Designing a minibinder against 6-carboxy-5,6,7,8-tetrahydropterin synthase

One phenylalanine stands out at this site, sitting on a helix while the other target residues lie in strands and loops. The target is 6-carboxy-5,6,7,8-tetrahydropterin synthase from Caldilineae, and its partner is a 66-residue minibinder. All structures and outcomes here come from computer prediction, not from laboratory measurement.

Target sequence: MYTLAIRRSFIAQRLPAAGGREGGLRSHHYLAEFMLEGEGLDSNGYLVDFEDLGVQVEAVIDAFRDQTLDEIDAFAGLHPSIELFSRILCQRLDDLLYAPNVAAISIKLWEDEQAWAAYDLERA

Starting binder: MRREPPPDLPFEIEALVAEREDGDDTIAVYRTVRGELWAVRINGDNPDEYAYQQILPELVDRLVPQ

This is the structural model for those sequences.
Amino acid sequence: MYTLAIRRSFIAQRLPAAGGREGGLRSHHYLAEFMLEGEGLDSNGYLVDFEDLGVQVEAVIDAFRDQTLDEIDAFAGLHPSIELFSRILCQRLDDLLYAPNVAAISIKLWEDEQAWAAYDLERA
Amino acid sequence: MRREPPPDLPFEIEALVAEREDGDDTIAVYRTVRGELWAVRINGDNPDEYAYQQILPELVDRLVPQ
């Protein structure tokens, strides 16, 4: 089993979990660590090329970078907890990534260097 | 002068095998105490932003040409 990880950080805003008020938005620092696993390598001998993966991860993150998460449709009106956010980020990378040799994608997502959540996805 | 390895790597480093700069990034290849080779790419502006993957020995010269 081959393993790759990539880490990216970004800022986004959200309301506190106890409910929202105008002027209650806070900026939060997010660090996302994606882990990819597979049994095979591509034709170039990589699990995934770092540069290609970097582009795809940045594309996933760009939808949320500098945004107010509570206003993004992806959360379906739910509070943008790090648990839900980690699932959304992981599923979006899964949707974008063309790498048939990758069998699993997981994420660990930190908020403000203190709290974290994880999500694991098995690919079909 | 040399860059320290990122924290929290899932392997124990025995030796730095090769290293180069690629723009603002650093690409390093480490050999682990288990004899594995791992490539690590570190963002020069944000060293918390890094990537790593196990590589085959044949890829060392491709990643860090001499």

At the start, the binder's fourth strand pairs with a target strand through backbone hydrogen bonds to Ala5 and Arg7. The binder loop before it meets target Ser9, and the loop and helix after it meet target Leu41, Asn44, Gly45 and Tyr46. Every swap is made in the binder, on the running best.

Problem. How does the starting design respond to Glu49Leu, in the loop before the fourth strand?

Solution. It ranks lower, so the swap is dropped. Glu49 lies against target Arg8 and hydrogen-bonds to Ser9, while the leucine design cannot be placed reliably on the target. Those bonds probably outweigh any repulsion from nearby target Glu58.

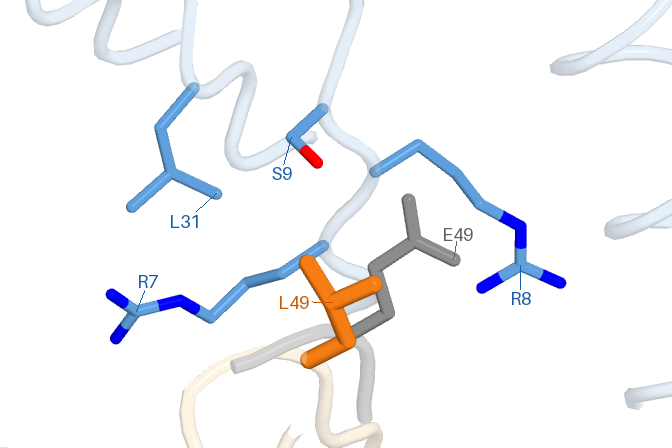
Glu49Leu beside target Arg7, Arg8 and Ser9, with the old side chain gray, the new one orange and target residues blue. Dashes in these pictures mark polar contacts in a single prediction; a bond that most other predictions lack is treated as absent in the text.

Problem. What follows from Asp48Glu in that loop, together with Tyr50Phe and Gln54Ser in the fourth strand?

Solution. The design ranks higher and becomes the running best. Asp48 only grazes the target, whereas Glu48, one carbon longer, hydrogen-bonds to target Ser9 and His29 and rests on Leu31. Binder Phe50 gives up the tyrosine's side-chain bond to target Arg7 but keeps the packing and backbone pairing. Ser54 hydrogen-bonds to the backbone of target Thr3, extending the strand pairing, and binder Trp38 settles on Thr3 too. No single swap can take the credit.

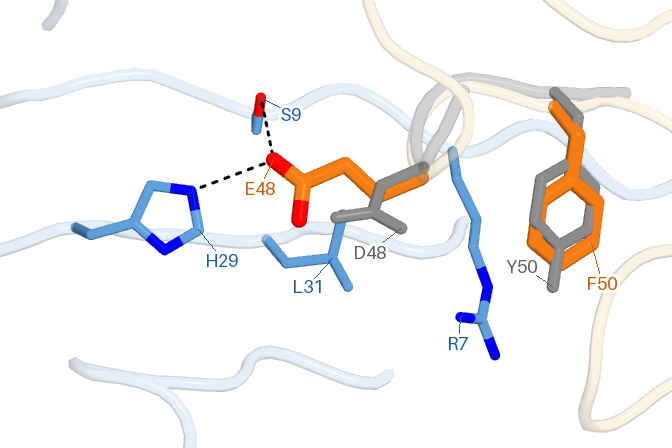
Asp48Glu and Tyr50Phe with target Arg7, Ser9, His29 and Leu31.

Problem. What does Ala39Asp do in the third strand?

Solution. It is predicted to weaken binding, and Ala39 stays. Both side chains merely brush target Phe50, so the contacts do not explain the result. A charge near that nonpolar ring, or aspartate's poor fit to strands, may be the cost.

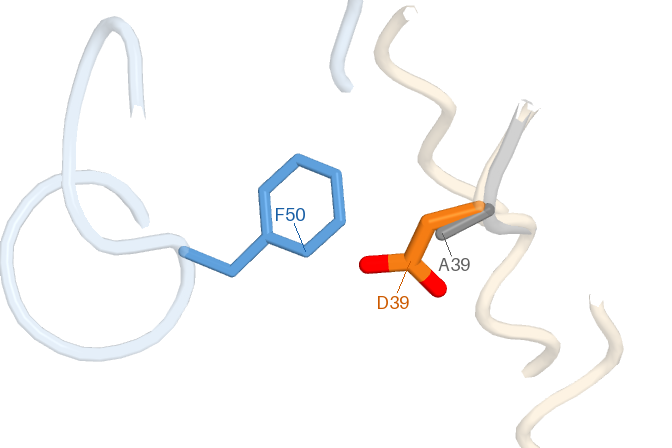
Ala39Asp near target Phe50.

Problem. How does Leu56Phe fare in the loop after the fourth strand?

Solution. This design ranks lower and is set aside. Either residue leans on target Leu41. Binder Arg41 gains contact with target Phe50, but target Thr3 loses its packing with Trp38 and a hydrogen bond from Ser54. The larger ring may unsettle that end of the paired strands.

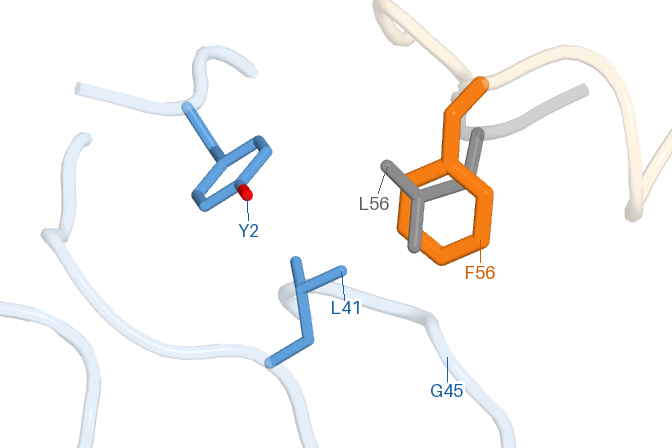
Leu56Phe with target Tyr2, Leu41 and Gly45.

Problem. What happens when Glu48Tyr puts an aromatic ring in the loop before the fourth strand?

Solution. The design ranks far lower, so Glu48 is kept. Where glutamate bonds to target Ser9 and His29, tyrosine yields no dependable bound arrangement. Its rigid ring probably cannot present a hydroxyl where the carboxylate fits.

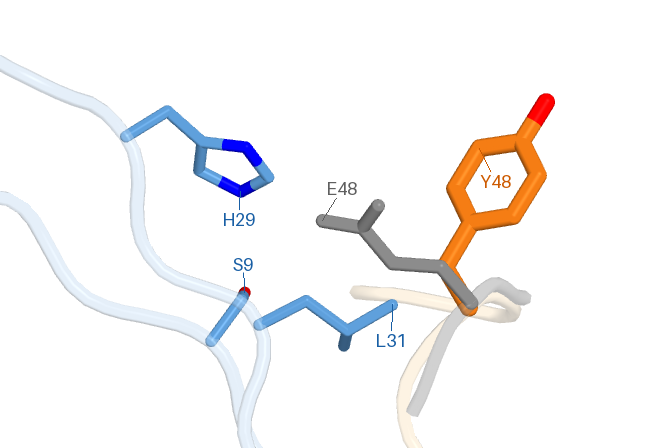
Glu48Tyr with target Ser9, His29 and Leu31.

Problem. How does the branched, nonpolar swap Glu48Ile compare with the running best?

Solution. It ranks lower and is not adopted. Isoleucine preserves the contact with target Leu31 but cannot hydrogen-bond to Ser9 or His29. Packing alone seems an incomplete substitute, even with binder Arg41 and Gln53 gaining contacts elsewhere.

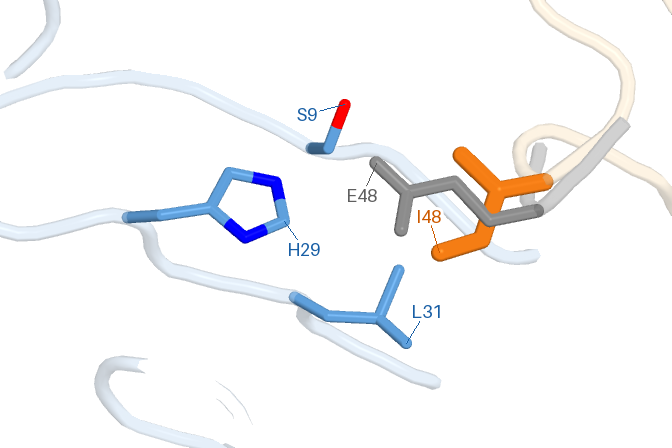
Glu48Ile with target Ser9, His29 and Leu31.

Problem. What comes of combining the loop swaps Glu48Val and Leu56Tyr with Leu59Asn in the helix?

Solution. Together they are predicted to weaken binding greatly, and none is kept. No trustworthy complex emerges, so the new contacts are unknown. Valine cannot make the side-chain bonds of Glu48, tyrosine adds bulk by target Leu41, and asparagine replaces a nonpolar partner of target Gly45 and Tyr46. Any of these could contribute.

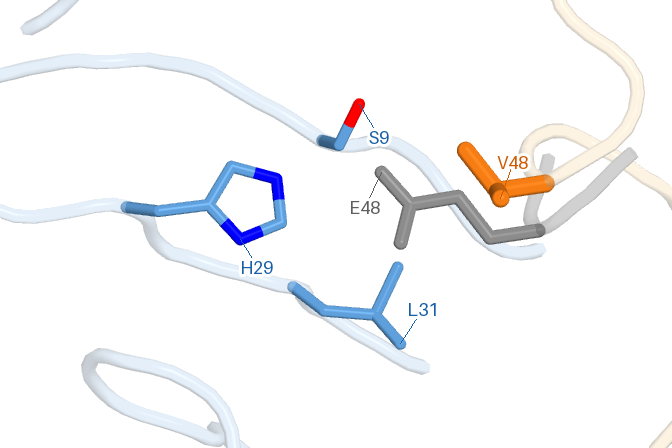
Glu48Val with target Ser9, His29 and Leu31.

Problem. Where does a design rank with Glu48Ala in the loop, Ser54Ala in the strand and Arg62Ile in the helix?

Solution. It ranks far lower, leaving the running best unchanged. The original side chains hydrogen-bond to the target: Glu48 to Ser9 and His29, Ser54 to the Thr3 backbone, and Arg62 to the Asn44 backbone. Their replacements are all nonpolar, and the binder's placement becomes uncertain, plausibly from the combined loss.

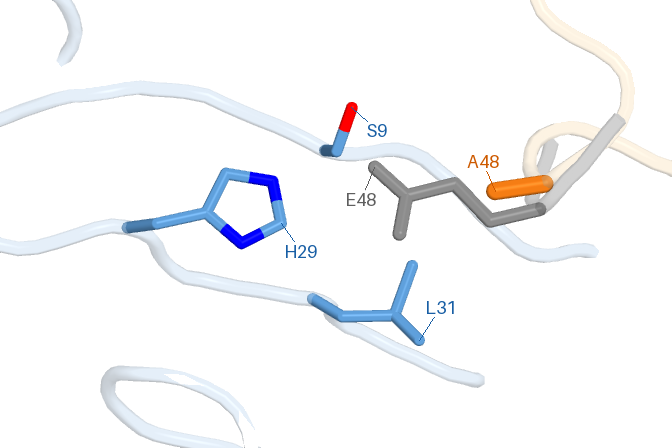
Glu48Ala with target Ser9, His29 and Leu31.

Problem. Leu56Ile moves the branch of a loop side chain closer to the backbone. What is the effect?

Solution. The swap is predicted to strengthen binding and joins the running best. Isoleucine sits on target Leu41 as leucine does. Elsewhere, binder Arg41 gains target Phe50 and binder Tyr52 gains target Glu33, while binder Gln53 and Leu63 let go of target Phe50 and Tyr46, respectively. The new shape may seat the binder better, though this exchange gives no clear cause.

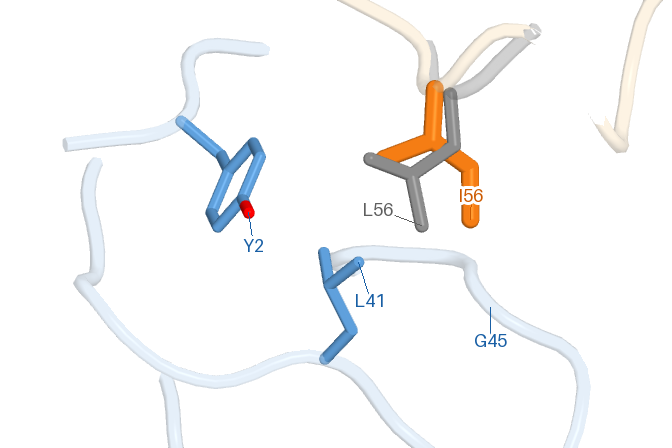
Leu56Ile with target Tyr2, Leu41 and Gly45.

Problem. What results from Phe50Tyr and Tyr52Met in the fourth strand, plus Ile56Asp in the following loop?

Solution. The design ranks far lower and is discarded. Tyr50 regains its hydrogen bond to target Arg7. Met52 holds on to target Ala5 but lacks the ring's contacts with Glu33 and Met35. Asp56 leaves target Leu41 and bonds to Tyr2. Lost packing may outweigh the added hydrogen bonds, but the swaps cannot be judged separately.

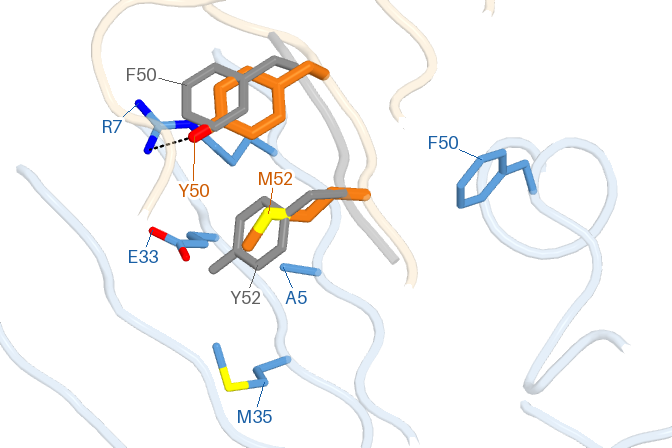
Tyr52Met and Phe50Tyr with target Ala5, Arg7, Glu33 and Met35.

Problem. Glu48Thr places a short, polar side chain in the loop before the fourth strand. Where does that design rank?

Solution. It ranks far lower, and the glutamate stays. Threonine loses the hydrogen bonds to target Ser9 and His29 and only skims Arg7 and Leu31. Binder Leu59 and Arg62 pick up contacts with target Gly45 and Tyr46, respectively, without making up the difference. This position appears to need length as well as a polar group.

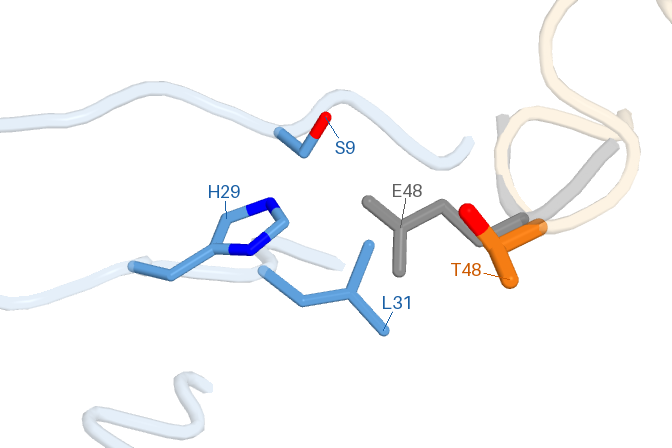
Glu48Thr with target Ser9, His29 and Leu31.

Problem. How does the helix swap Leu59Tyr affect the design?

Solution. Predicted binding is much weaker, so the swap is rejected. Leucine rests against target Tyr46, whereas tyrosine lies over Asn44 and Gly45. Binder Tyr52 also loses target Glu33, although Gln53 gains contacts. The ring is probably too large for the place beside Tyr46.

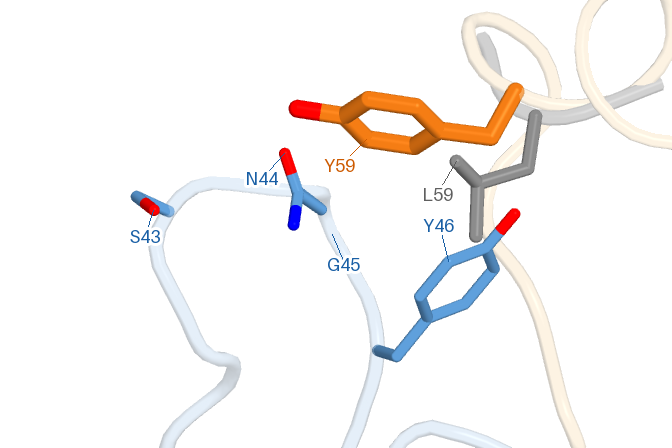
Leu59Tyr with target Ser43, Asn44, Gly45 and Tyr46.

Problem. What does Trp38Phe, a smaller aromatic residue in the third strand, do to the ranking?

Solution. The design ranks far lower, and Trp38 remains. Tryptophan covers target Thr3, which phenylalanine hardly reaches. Binder Tyr52 loses target Glu33 while Gln53 gains contacts. The larger ring system seems to supply the reach this end of the interface needs.

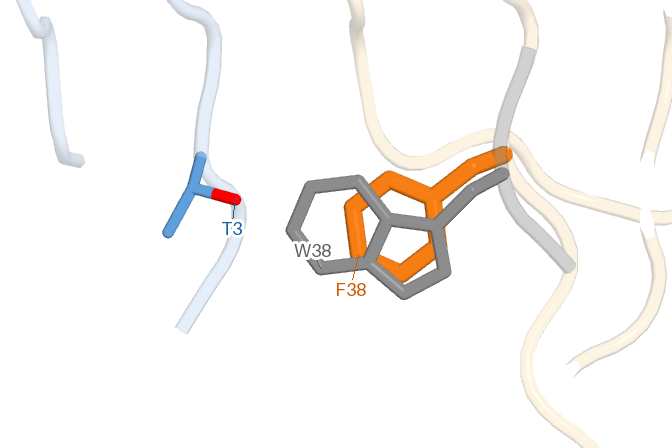
Trp38Phe beside target Thr3.

Problem. How does the strand swap Ser54Lys fare with Leu59His and Arg62Leu in the helix?

Solution. The combination ranks far lower and is dropped. Lys54 loses the serine's bonds to target Thr3, His59 shifts from target Tyr46 to Asn44 and Gly45, and Leu62 touches target Asn44 without the arginine's hydrogen bond. Binder Trp38 and Ile56 also lose their partners. This whole end appears to loosen, with no one swap isolated as the cause.

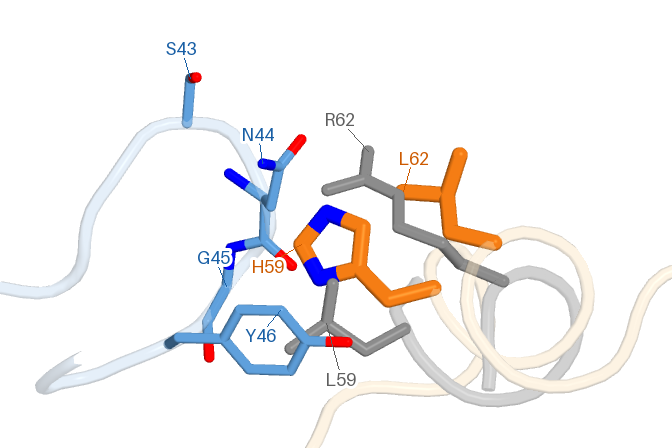
Leu59His and Arg62Leu with target Asn44, Gly45 and Tyr46.

Problem. What happens with Phe50Tyr, Tyr52Trp and Ser54Arg, all along the fourth strand?

Solution. They are predicted to weaken binding sharply, and the running best stands. Tyr50 adds a hydrogen bond to target Arg7, and Trp52 spreads onto target Thr3 and Leu4 but leaves Glu33. Arg54 loses the pairing with Thr3, and binder Trp38 comes away too. Crowding around Thr3 is a possible reason, though individual effects are unresolved.

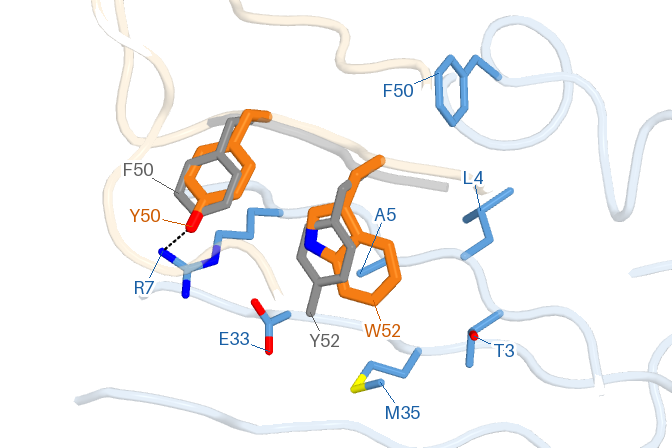
Tyr52Trp and Phe50Tyr with target Thr3, Leu4, Ala5, Arg7, Glu33 and Met35.

Problem. Leu59Val shortens a helix side chain. How does that design rank?

Solution. It ranks higher and becomes the running best. Valine keeps the contact with target Tyr46 and adds Gly45, while binder Arg62 and Leu63 close onto Tyr46. A compact side chain probably lets the helix approach this target loop more closely, which would also fit the result with tyrosine.

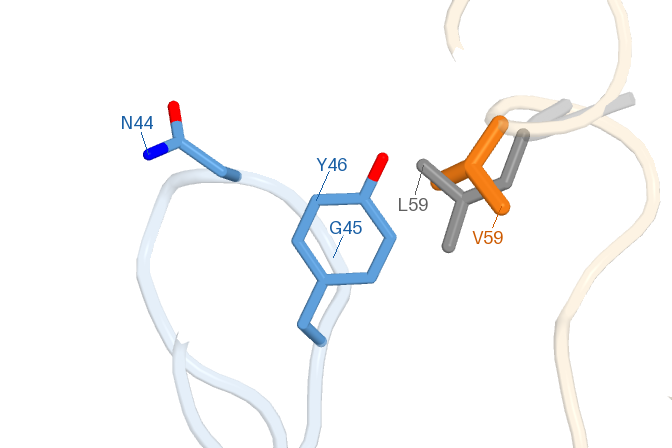
Leu59Val with target Asn44, Gly45 and Tyr46.

Problem. What does reversing a loop charge with Asp45Arg do?

Solution. The design ranks about the same, and Asp45 is retained. Neither residue makes lasting contact with the target, which likely explains why the charge matters so little.

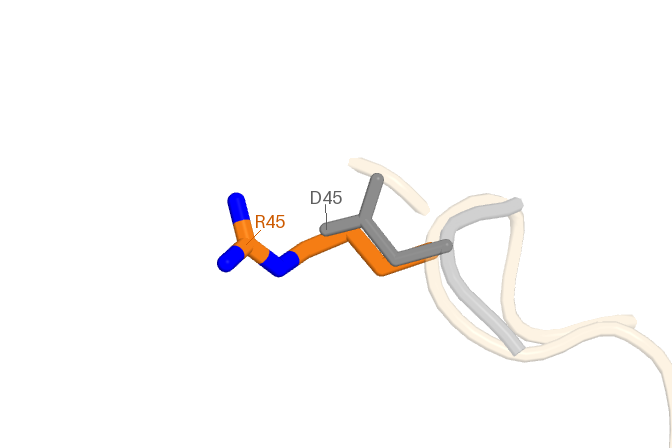
Asp45Arg, with no target residue close enough to be drawn.

The overall best design carries Asp48Glu, Tyr50Phe, Gln54Ser, Leu56Ile and Leu59Val. It ranks far higher than the start, and its interface is predicted with confidence.

Final binder: MRREPPPDLPFEIEALVAEREDGDDTIAVYRTVRGELWAVRINGDNPEEFAYQSIIPEVVDRLVPQ

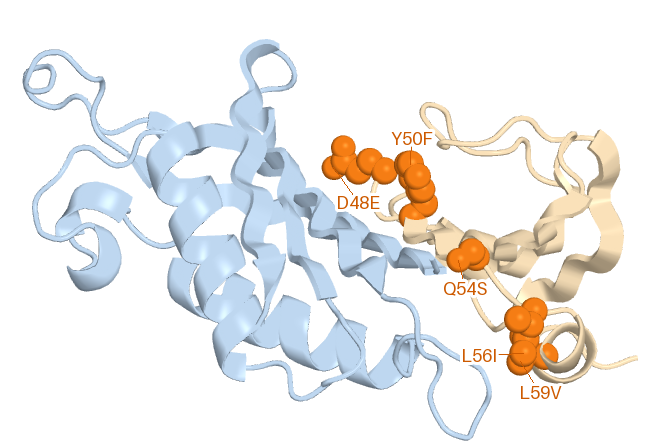
The whole final complex, with the target pale blue, the binder pale orange and side chains that differ from the start as orange spheres.

The predictions favor a binder strand, positions 50 to 54, paired with the backbone of target Arg7, Ala5 and Thr3. At one end they favor glutamates at binder positions 48 and 49, both bonding to target Ser9 and the first reaching His29. Along the strand, the best design places its Phe50 on target Arg7, Ala51 on target Ile6 and Phe50, and Tyr52 on target Ala5 and Glu33, with a small, polar Ser54 at Thr3, although none of these is tested alone.

At the other end, the predictions favor a large Trp38 over target Thr3, a branched Ile56 on target Leu41, and a compact Val59 that joins Arg62 and Leu63 around target Tyr46. They disfavor nonpolar replacements for either glutamate, threonine or tyrosine at binder position 48, a smaller ring at 38, aspartate at 39, and aromatic bulk at 56 or 59.